# An antibody Fv against a Bacteroidota lipocalin-like protein

A strand phenylalanine, nestled against the antibody's CDR-H2, marked this site on the target, a lipocalin-like domain-containing protein from Bacteroidota. All structures and changes in binding were computed, not measured.

Target sequence: MKKALSLLILILTISACTSDKKQNAIEGTWRLISAETTEKDSTFSTFNAKTKMIKIINDSHFAFFNHDLNNGKDSTAAVFFGGGGKYTLKDSMYTENLEYFSNRQWENNKFEFVVKVKNDTLIQKGIEKVEKLGIDRIIVEKYVREK

Starting Fv: VH: QVQLTESGPGLVAPSQSLSITCTVSGFSLENYSVHWVRQPPGKGLEWLVVILLFNTALYNSALKSRLSISKDNSKSQVFLKMNSLQTDDTAMYYCAREHKVFYWGQGTTLTVSS VL: DIELTQSPATLSVTPGDSVSLSCRASQSIKSDLHWYQQKSHESPRLLIKYASTLASGIPSRFSGSGSGTDFTLSINSVETEDFGMYFCQQDKSVRTTFGGGTKLEIK

In silico complex, binder last:
């Protein structure tokens, strides 16, 4: 009887030490390394090497921040924007709700992207459409995992 | 109400640089593209450059080596710079906001003469 | 770049005449073509957007037609205020371009 109880306690302690939580491959902190935009029938780079953009994805929310690498000292090159919200992921379909954005006119738009993670690289592709601003463009963003 | 107003030096000597400013009101430069277009006297319109959202710029390929564009969102201003001016750069210079179609400024005249 | 060729370069008419101006694109631009009127020392005035849609405040004697590469601006019964320059613009590309213009002048 006492040996059976000691084994039950050990089993319970082992079970308490494990987590069933599935972490998806897109979770992490990511740094933008390339960006391509297609607007109308033109495709061009939107990557700015004088800025740094990171994207943070946890199990329910995303956030992103972008700023110039000159501490805002040149007002014609100064950049700061950031935003975030909730996301869902079904297979490769990543849907984000942009609840928060420094450019308030973009807020509460939902965007659907196909996402792919390979070798610590995240590729995000989809359409950004903001009807009231006339924005309709395809973006392809490539990130590396920030260590 | 949407308004664009160009301002510049009027007269510039050859080989010098042009700097002209487009001051806008009634919209945010964070949300709309702004173009520069010029028109030599008695001639057609020539597209020069666009500054897109998030400061990406696309240039007329024939003029790219001499042009630069920037903007200051907090001042509602777009800046066009052109180097190595020659007399055939004499033109009316317009800025325009793109929202489906162009909304034009009044234009500012540049004369390049000794 | 997408080239736009306007013809004729000059069109001399009497008030009351009906006229057509041509704009041809070097490649298909679908319906992403706009027409402007420009009078001396003024900025361009939008007449027709997206090949056939009349802009706000423009008289109904103006109309546009065409798609793909061939476009026409029509003025039914030209009035004295209609004399001036007419330009087409494509914005199928972010690198927008303009036609060389057609001068509409009094005969």
């Amino acid at each position: 009887m006492k040996k059976a109880l000691s084994l039950l306690i050990l089993i319970l302690t082992i079970s308490a030490c494990t987590s069933d939580k599935k972490q998806n491959a897109i979770e992490g902190t990511w740094r933008l390394i390339s960006a391509e935009t297609t607007e109308k029938d033109s495709t061009f780079s939107t990557f700015n090497a004088k800025t740094k953009m990171i994207k943070i994805i946890n199990d329910s929310h995303f956030a992103f921040f972008n700023h110039d690498l000159n501490n805002g000292k040149d007002s014609t090159a100064a950049v700061f924007f950031g935003g975030g919200g909730k996301y869902t992921l079904k297979d490769s379909m990543y849907t984000e709700n942009l609840e928060y954005f420094s450019n308030r006119q973009w807020e509460n738009n939902k965007f659907e992207f196909v996402v792919k993670v390979k070798n610590d690289t995240l590729i995000q592709k989809g359409i950004e459409k903001v009807e009231k601003l006339g924005i309709d463009r395809i973006i392809v963003e490539k990130y590396v995992r920030e260590k | 109400q949407v308004q664009l107003t160009e301002s510049g030096p009027g007269l510039v000597a050859p080989s010098q640089s042009l700097s002209i400013t487009c001051t806008v009101s009634g919209f945010s430069l964070e949300n709309y593209s702004v173009h520069w277009v010029r028109q030599p006297p008695g001639k057609g319109l020539e597209w020069l450059v666009v500054i897109l959202l998030f400061n990406t710029a696309l240039y007329n390929s024939a003029l790219k080596s001499r042009l630069s564009i920037s903007k200051d969102n907090s001042k509602s201003q777009v800046f066009l710079k052109m180097n190595s001016l020659q007399t055939d750069d004499t033109a009316m210079y317009y800025c325009a906001r793109e929202h489906k179609v162009f909304y034009w400024g009044q234009g500012t005249t540049l004369t390049v003469s000794s | 770049d997408i080239e736009l060729t306007q013809s004729p370069a000059t069109l001399s008419v009497t008030p009351g005449d009906s006229v057509s101006l041509s704009c041809r694109a070097s490649q298909s631009i679908k319906s992403d073509l706009h027409w402007y009127q420009q009078k001396s020392h003024e900025s361009p005035r939008l007449l027709i957007k997206y090949a056939s849609t009349l802009a706000s405040g423009i008289p109904s004697r103006f109309s546009g037609s065409g798609s793909g590469t061939d476009f026409t601006l029509s003025i039914n019964s030209v009035e004295t205020e209609d004399f001036g320059m007419y330009f087409c613009q494509q914005d199928k590309s972010v690198r927008t371009t303009f036609g060389g213009g057609t001068k509409l002048e009094i005969k």

Numbering is sequential along each chain. Binder residues carry VH or VL, and unprefixed residues are the target's. Each trial mutated the reference, the best design so far.

## Trial 1: VH asparagine 55 to phenylalanine, VL lysine 92 to tyrosine, VL arginine 95 to histidine

VH Asn55 grazed Thr76 and Val79, VL Lys92 shared a backbone hydrogen bond with Asp41, and VL Arg95 brushed Ser42. The predicted loss was large. VH Phe55 met Val79 and VL Tyr92 hydrogen-bonded to Asp41, while VL His95 made no lasting contact. Disturbed contacts at Phe44 and Lys40 may have contributed.

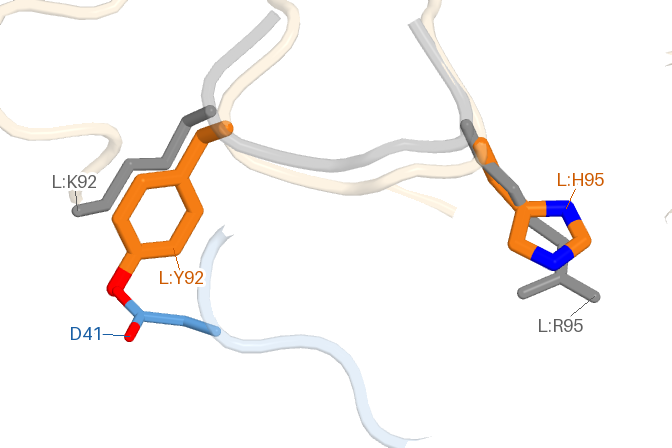
VL lysine 92 to tyrosine and VL arginine 95 to histidine, with Asp41 (old side chains gray, new orange, target blue). Here and below, any dashes link polar atoms that lie close in one sampled model; some don't hold up in repeat predictions, and the text doesn't count them.

## Trial 2: VH glutamate 30 to alanine, VH threonine 56 to phenylalanine, VL valine 94 to alanine

VH Glu30 skimmed Asn103, VH Thr56 lay against Phe44 and Thr46, and VL Val94 held Glu39 and Ser42. The calculation strongly disfavored this set. The pose shifted, VH Phe56 traded Phe44 for Arg137, and VL Ala94 disengaged, probably too small to fill valine's place.

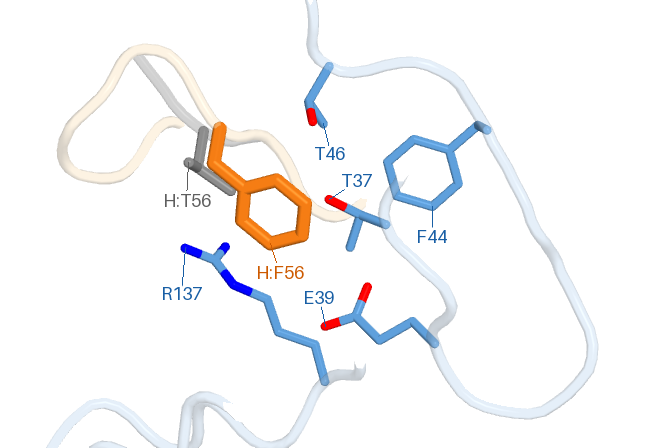
VH threonine 56 to phenylalanine near Phe44, Thr46 and Arg137, with the old binder overlaid on the new pose.

## Trial 3: VH leucine 52 to lysine, VH histidine 99 to phenylalanine, VL serine 93 to threonine

VH Leu52 touched Phe44, VH His99 touched Leu133, and VL Ser93 hydrogen-bonded to Ser42. The predicted effect was positive, and this design became the reference. VH Lys52 kept the Phe44 contact and added a salt bridge to Glu39, as lysine's hydrocarbon stem and charged tip allow. VH Phe99 covered both Leu133 and Gly134. Together these plausibly outweighed the hydrogen bond that VL Thr93 gave up.

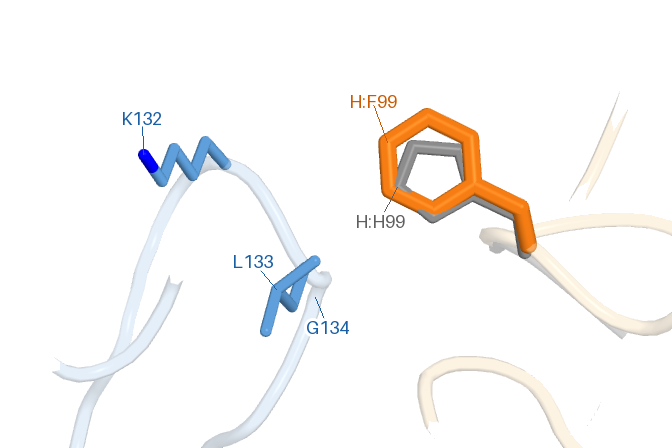
VH histidine 99 to phenylalanine beside Lys132, Leu133 and Gly134.

## Trial 4: VH asparagine 31 to aspartate, VH tyrosine 32 to phenylalanine, VL arginine 95 to tyrosine

VH Asn31 hydrogen-bonded to Asn103 and, like VH Tyr32, leaned on Leu133. VL Arg95 scarcely reached Ser42. A predicted gain made this the new reference. VH Asp31 hydrogen-bonded to both Asn103 and Gln105, whose amides can donate to a carboxylate. VH Phe32 retained Leu133, VL Tyr95 stayed marginal, and packing grew elsewhere at Phe44, Ser75 and Lys132. The added bond may have helped, though no mutation was tested alone.

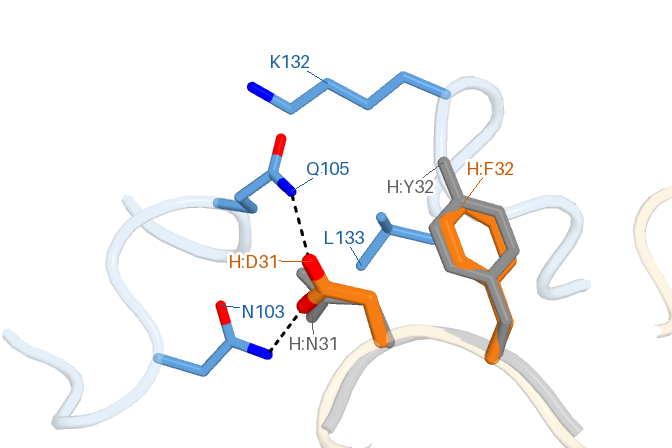
VH asparagine 31 to aspartate and VH tyrosine 32 to phenylalanine, with Asn103, Gln105 and Leu133.

## Trial 5: VH aspartate 31 to proline, VH leucine 53 to tyrosine, VH phenylalanine 99 to proline

VH Asp31 bonded to Asn103 and Gln105, VH Leu53 touched Ile135, and VH Phe99 spanned Lys132 to Gly134. The predicted effect was negative. VH Tyr53 added Glu39, Trp106 and Arg137, but VH Pro31 lost the hydrogen bonds and VH Pro99 kept only Gly134, apparently the greater cost.

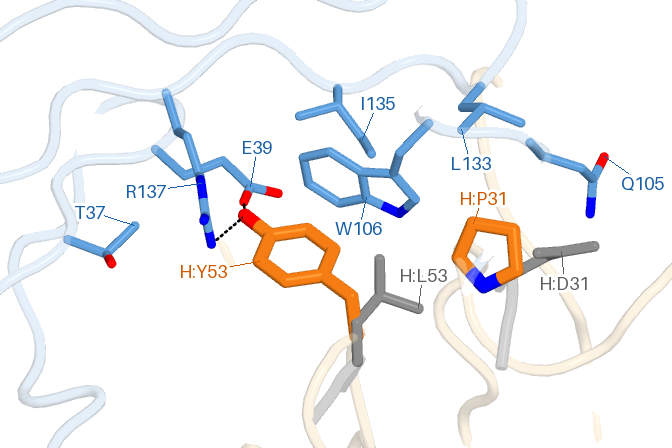
VH leucine 53 to tyrosine and VH aspartate 31 to proline, with Glu39, Gln105, Trp106 and Ile135.

## Trial 6: VH aspartate 31 to phenylalanine, VH threonine 56 to histidine, VH phenylalanine 99 to tryptophan

The original residues engaged Asn103 and Gln105, Phe44 and Thr46, and the Leu133 patch, respectively. A large predicted loss followed. VH Phe31 replaced hydrogen bonds with packing, likely a poor exchange beside amides. VH Trp99 lost Lys132, while VH His56 bonded to the Ser45 backbone.

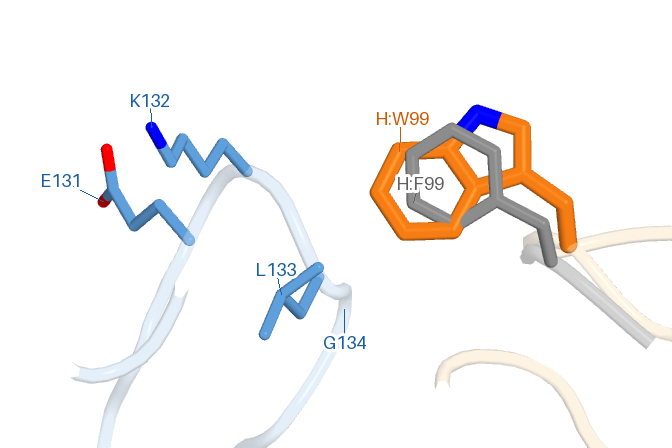
VH phenylalanine 99 to tryptophan beside Lys132, Leu133 and Gly134.

## Trial 7: VH aspartate 31 to glutamate, VL lysine 92 to arginine, VL tyrosine 95 to leucine

VH Asp31 linked Asn103 and Gln105, VL Lys92 formed a salt bridge with Asp41, and VL Tyr95 grazed Ser42. The combination was disfavored by the calculation. VL Arg92 preserved the bridge, but VL Leu95 lost touch and VH Glu31 missed Asn103, suggesting that length mattered as well as charge.

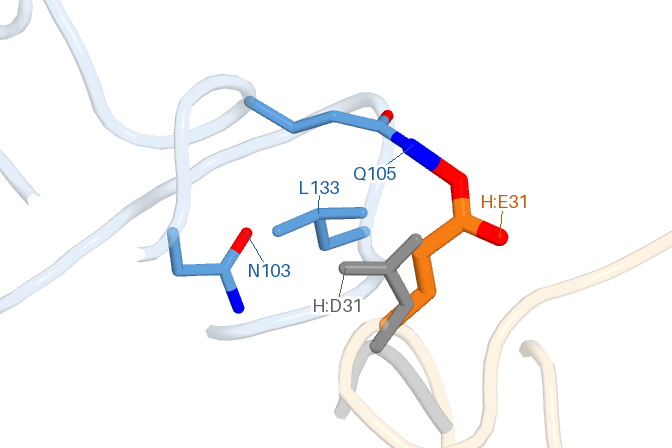
VH aspartate 31 to glutamate, with Asn103, Gln105 and Leu133.

## Trial 8: VH aspartate 31 to asparagine, VH phenylalanine 99 to valine, VL threonine 93 to isoleucine

VH Asp31 held its amide partners, VH Phe99 covered the Leu133 patch, and VL Thr93 hovered near Asp41. The result was a predicted loss. VH Asn31 bonded to Trp106 instead of Gln105, and VL Ile93 met Asp41. VH Val99 hardly reached the patch, so reduced packing was a plausible cause.

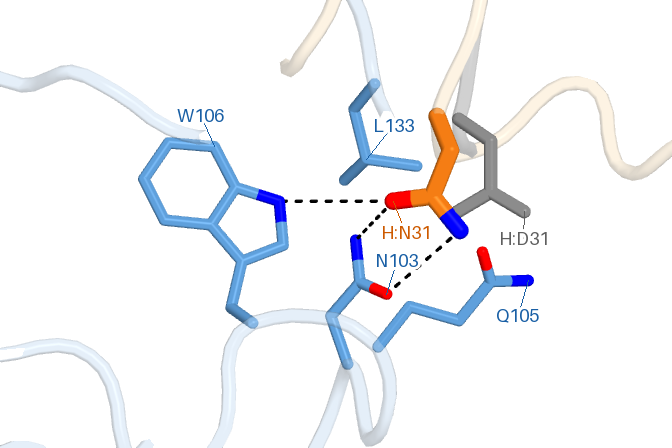
VH aspartate 31 to asparagine among Asn103, Gln105 and Trp106.

## Trial 9: VH leucine 53 to isoleucine, VH phenylalanine 99 to glycine, VL tyrosine 95 to leucine

VH Leu53 rested on Ile135 and VH Phe99 on the Leu133 patch, while VL Tyr95 skimmed Ser42. The calculation disfavored the change. VH Ile53 and VL Leu95 behaved like their predecessors, but VH Gly99 vacated the patch. That gap, with contacts lost at Phe44 and Lys40, probably contributed.

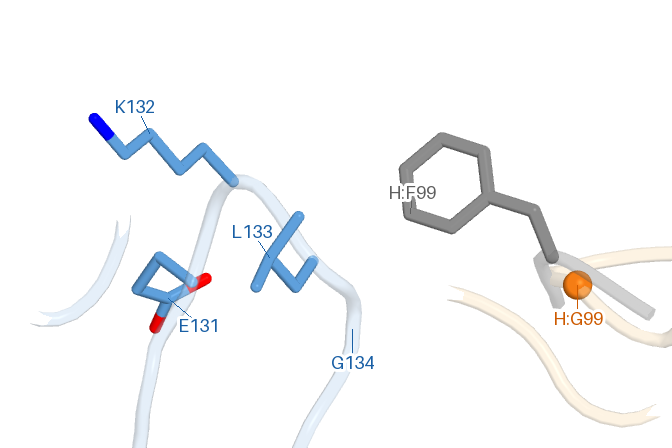
VH phenylalanine 99 to glycine beside Lys132, Leu133 and Gly134.

## Trial 10: VH aspartate 31 to lysine, VH leucine 58 to serine, VL tyrosine 95 to phenylalanine

VH Asp31 bonded to Asn103 and Gln105, VH Leu58 pressed against Phe44, and VL Tyr95 brushed Ser42. The predicted effect was strongly negative. The complex could not be modelled reliably, so contacts offered no explanation.

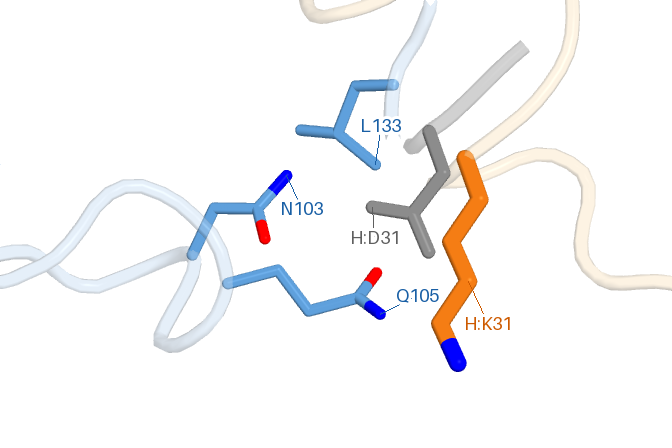
VH aspartate 31 to lysine, with Asn103, Gln105 and Leu133.

## Trial 11: VH aspartate 31 to glutamate, VH leucine 58 to glycine, VL aspartate 91 to alanine

VH Asp31 engaged the amides, VH Leu58 touched Phe44, and VL Asp91 paired with Lys40. This set brought a large predicted loss. VH Glu31 missed Asn103, VH Gly58 left Phe44, and VL Ala91 could form no salt bridge. Any of these could have been responsible.

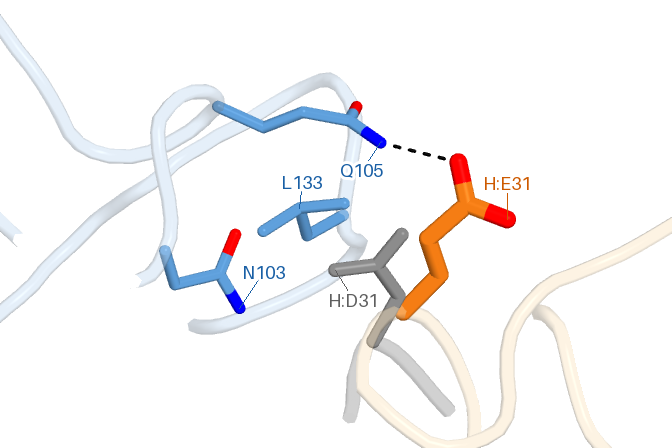
VH aspartate 31 to glutamate near Asn103, Gln105 and Leu133.

## Trial 12: VH aspartate 31 to glutamate, VL threonine 93 to phenylalanine, VL valine 94 to tyrosine

VH Asp31 bonded to the amides, VL Thr93 grazed Asp41, and VL Val94 sat among Glu39, Lys40, Ser42 and Phe44. The mutations were strongly disfavored by the calculation. VH Glu31 made no hydrogen bonds, VL Phe93 met Asp41, and VL Tyr94 kept only packing against Ser42 and Phe44. Adjacent rings may have crowded CDR-L3.

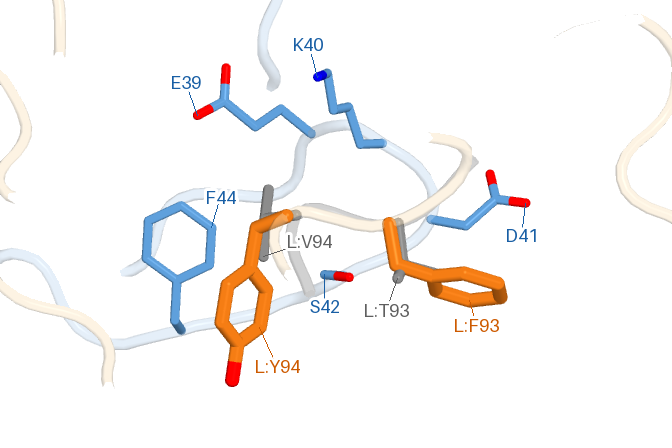
VL valine 94 to tyrosine and VL threonine 93 to phenylalanine, with Glu39, Asp41, Ser42 and Phe44.

## Trial 13: VH aspartate 31 to asparagine, VH phenylalanine 54 to isoleucine, VL valine 94 to tyrosine

VH Asp31 held the amides, VH Phe54 nestled against Phe81, Phe101 and Trp106, and VL Val94 lay by Ser42. The predicted loss was large. VH Asn31 dropped Gln105, and VL Tyr94 dropped Lys40 while bonding to Glu39. VH Ile54 touched only Thr46, and leaving the aromatic cluster was probably costly.

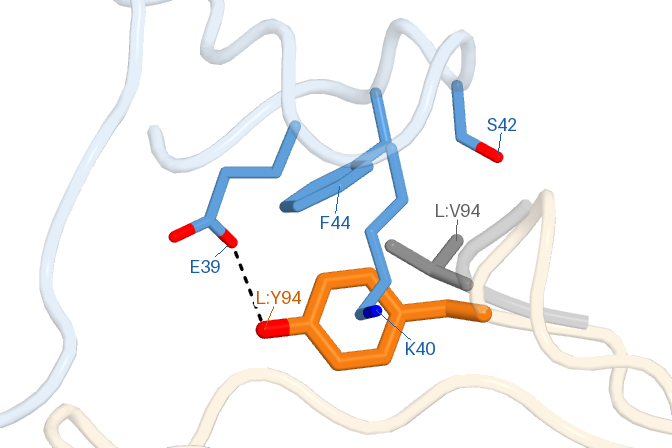
VL valine 94 to tyrosine among Glu39, Lys40, Ser42 and Phe44.

## Trial 14: VH phenylalanine 32 to tyrosine, VH leucine 58 to glycine, VL aspartate 91 to leucine

VH Phe32 contacted Leu133, VH Leu58 contacted Phe44, and VL Asp91 paired with Lys40. The calculation returned a strongly negative effect. VH Tyr32 only skimmed Leu133, VH Gly58 lost contact, and VL Leu91 offered Lys40 just a backbone hydrogen bond. Thinner packing and the missing salt bridge were likely causes.

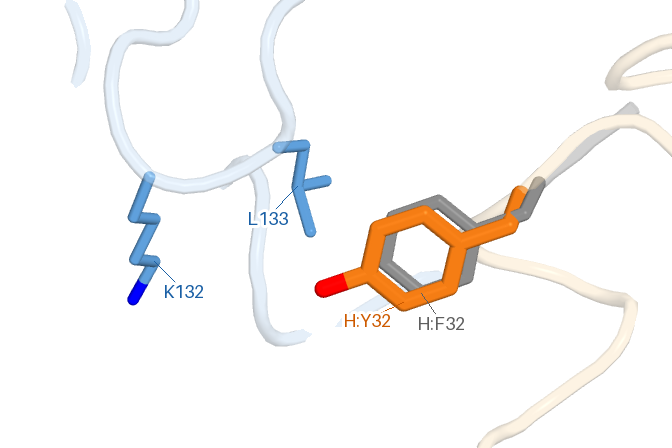
VH phenylalanine 32 to tyrosine beside Lys132 and Leu133.

## Trial 15: VH phenylalanine 54 to methionine, VH threonine 56 to tyrosine, VL threonine 93 to aspartate

VH Phe54 occupied the aromatic cluster, VH Thr56 touched Phe44 and Thr46, and VL Thr93 brushed Lys40 through Ser42. A predicted loss resulted. VH Tyr56 hydrogen-bonded to Glu39, and VL Asp93 to Asp41 and Ser42. However, VH Met54 kept only Trp106 and VH Glu98 lost its Lys40 salt bridge, losses the new bonds apparently could not offset.

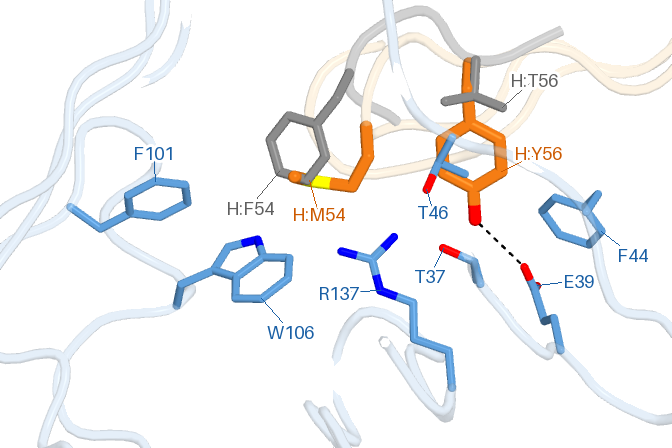
VH threonine 56 to tyrosine and VH phenylalanine 54 to methionine, with Glu39, Phe44, Phe101 and Trp106.

## The final design and the target's preferences

The best design came from trial 4 and also carried the mutations of trial 3. It showed a large predicted gain over the start, with a confidently modelled interface.

Final Fv: VH: QVQLTESGPGLVAPSQSLSITCTVSGFSLEDFSVHWVRQPPGKGLEWLVVIKLFNTALYNSALKSRLSISKDNSKSQVFLKMNSLQTDDTAMYYCAREFKVFYWGQGTTLTVSS VL: DIELTQSPATLSVTPGDSVSLSCRASQSIKSDLHWYQQKSHESPRLLIKYASTLASGIPSRFSGSGSGTDFTLSINSVETEDFGMYFCQQDKTVYTTFGGGTKLEIK

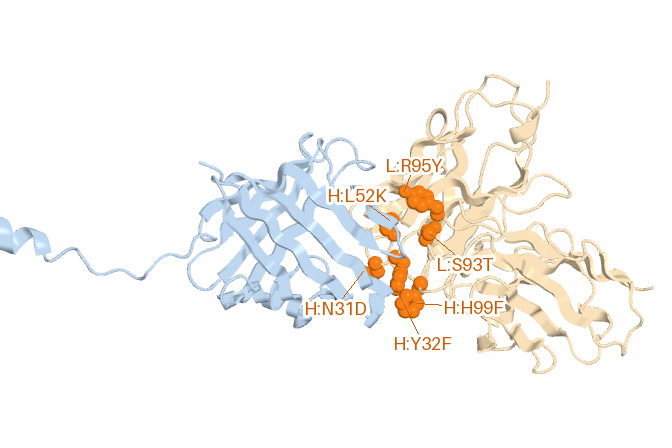
The final complex, with the target pale blue, the binder pale orange and side chains differing from the start as orange spheres.

The predictions favored phenylalanine at VH 54 against Phe81, Phe101 and Trp106, and at VH 32 and VH 99 around Leu133. Near Phe44 they favored VH Leu58 and the compact VH Thr56 and VL Val94. Preferred polar partners were the short VH Asp31 for Asn103 and Gln105, VH Lys52 for Glu39, VH Glu98 and VL Asp91 for Lys40, and VL Lys92 for Asp41.

Because mutations came in groups, each preference remained an inference. The calculations argued against replacing VH Asp31, VH Phe54 or VH Phe99, shrinking VH Leu58, enlarging VH Thr56, resizing VL Val94 or neutralizing VL Asp91, even when new contacts appeared elsewhere.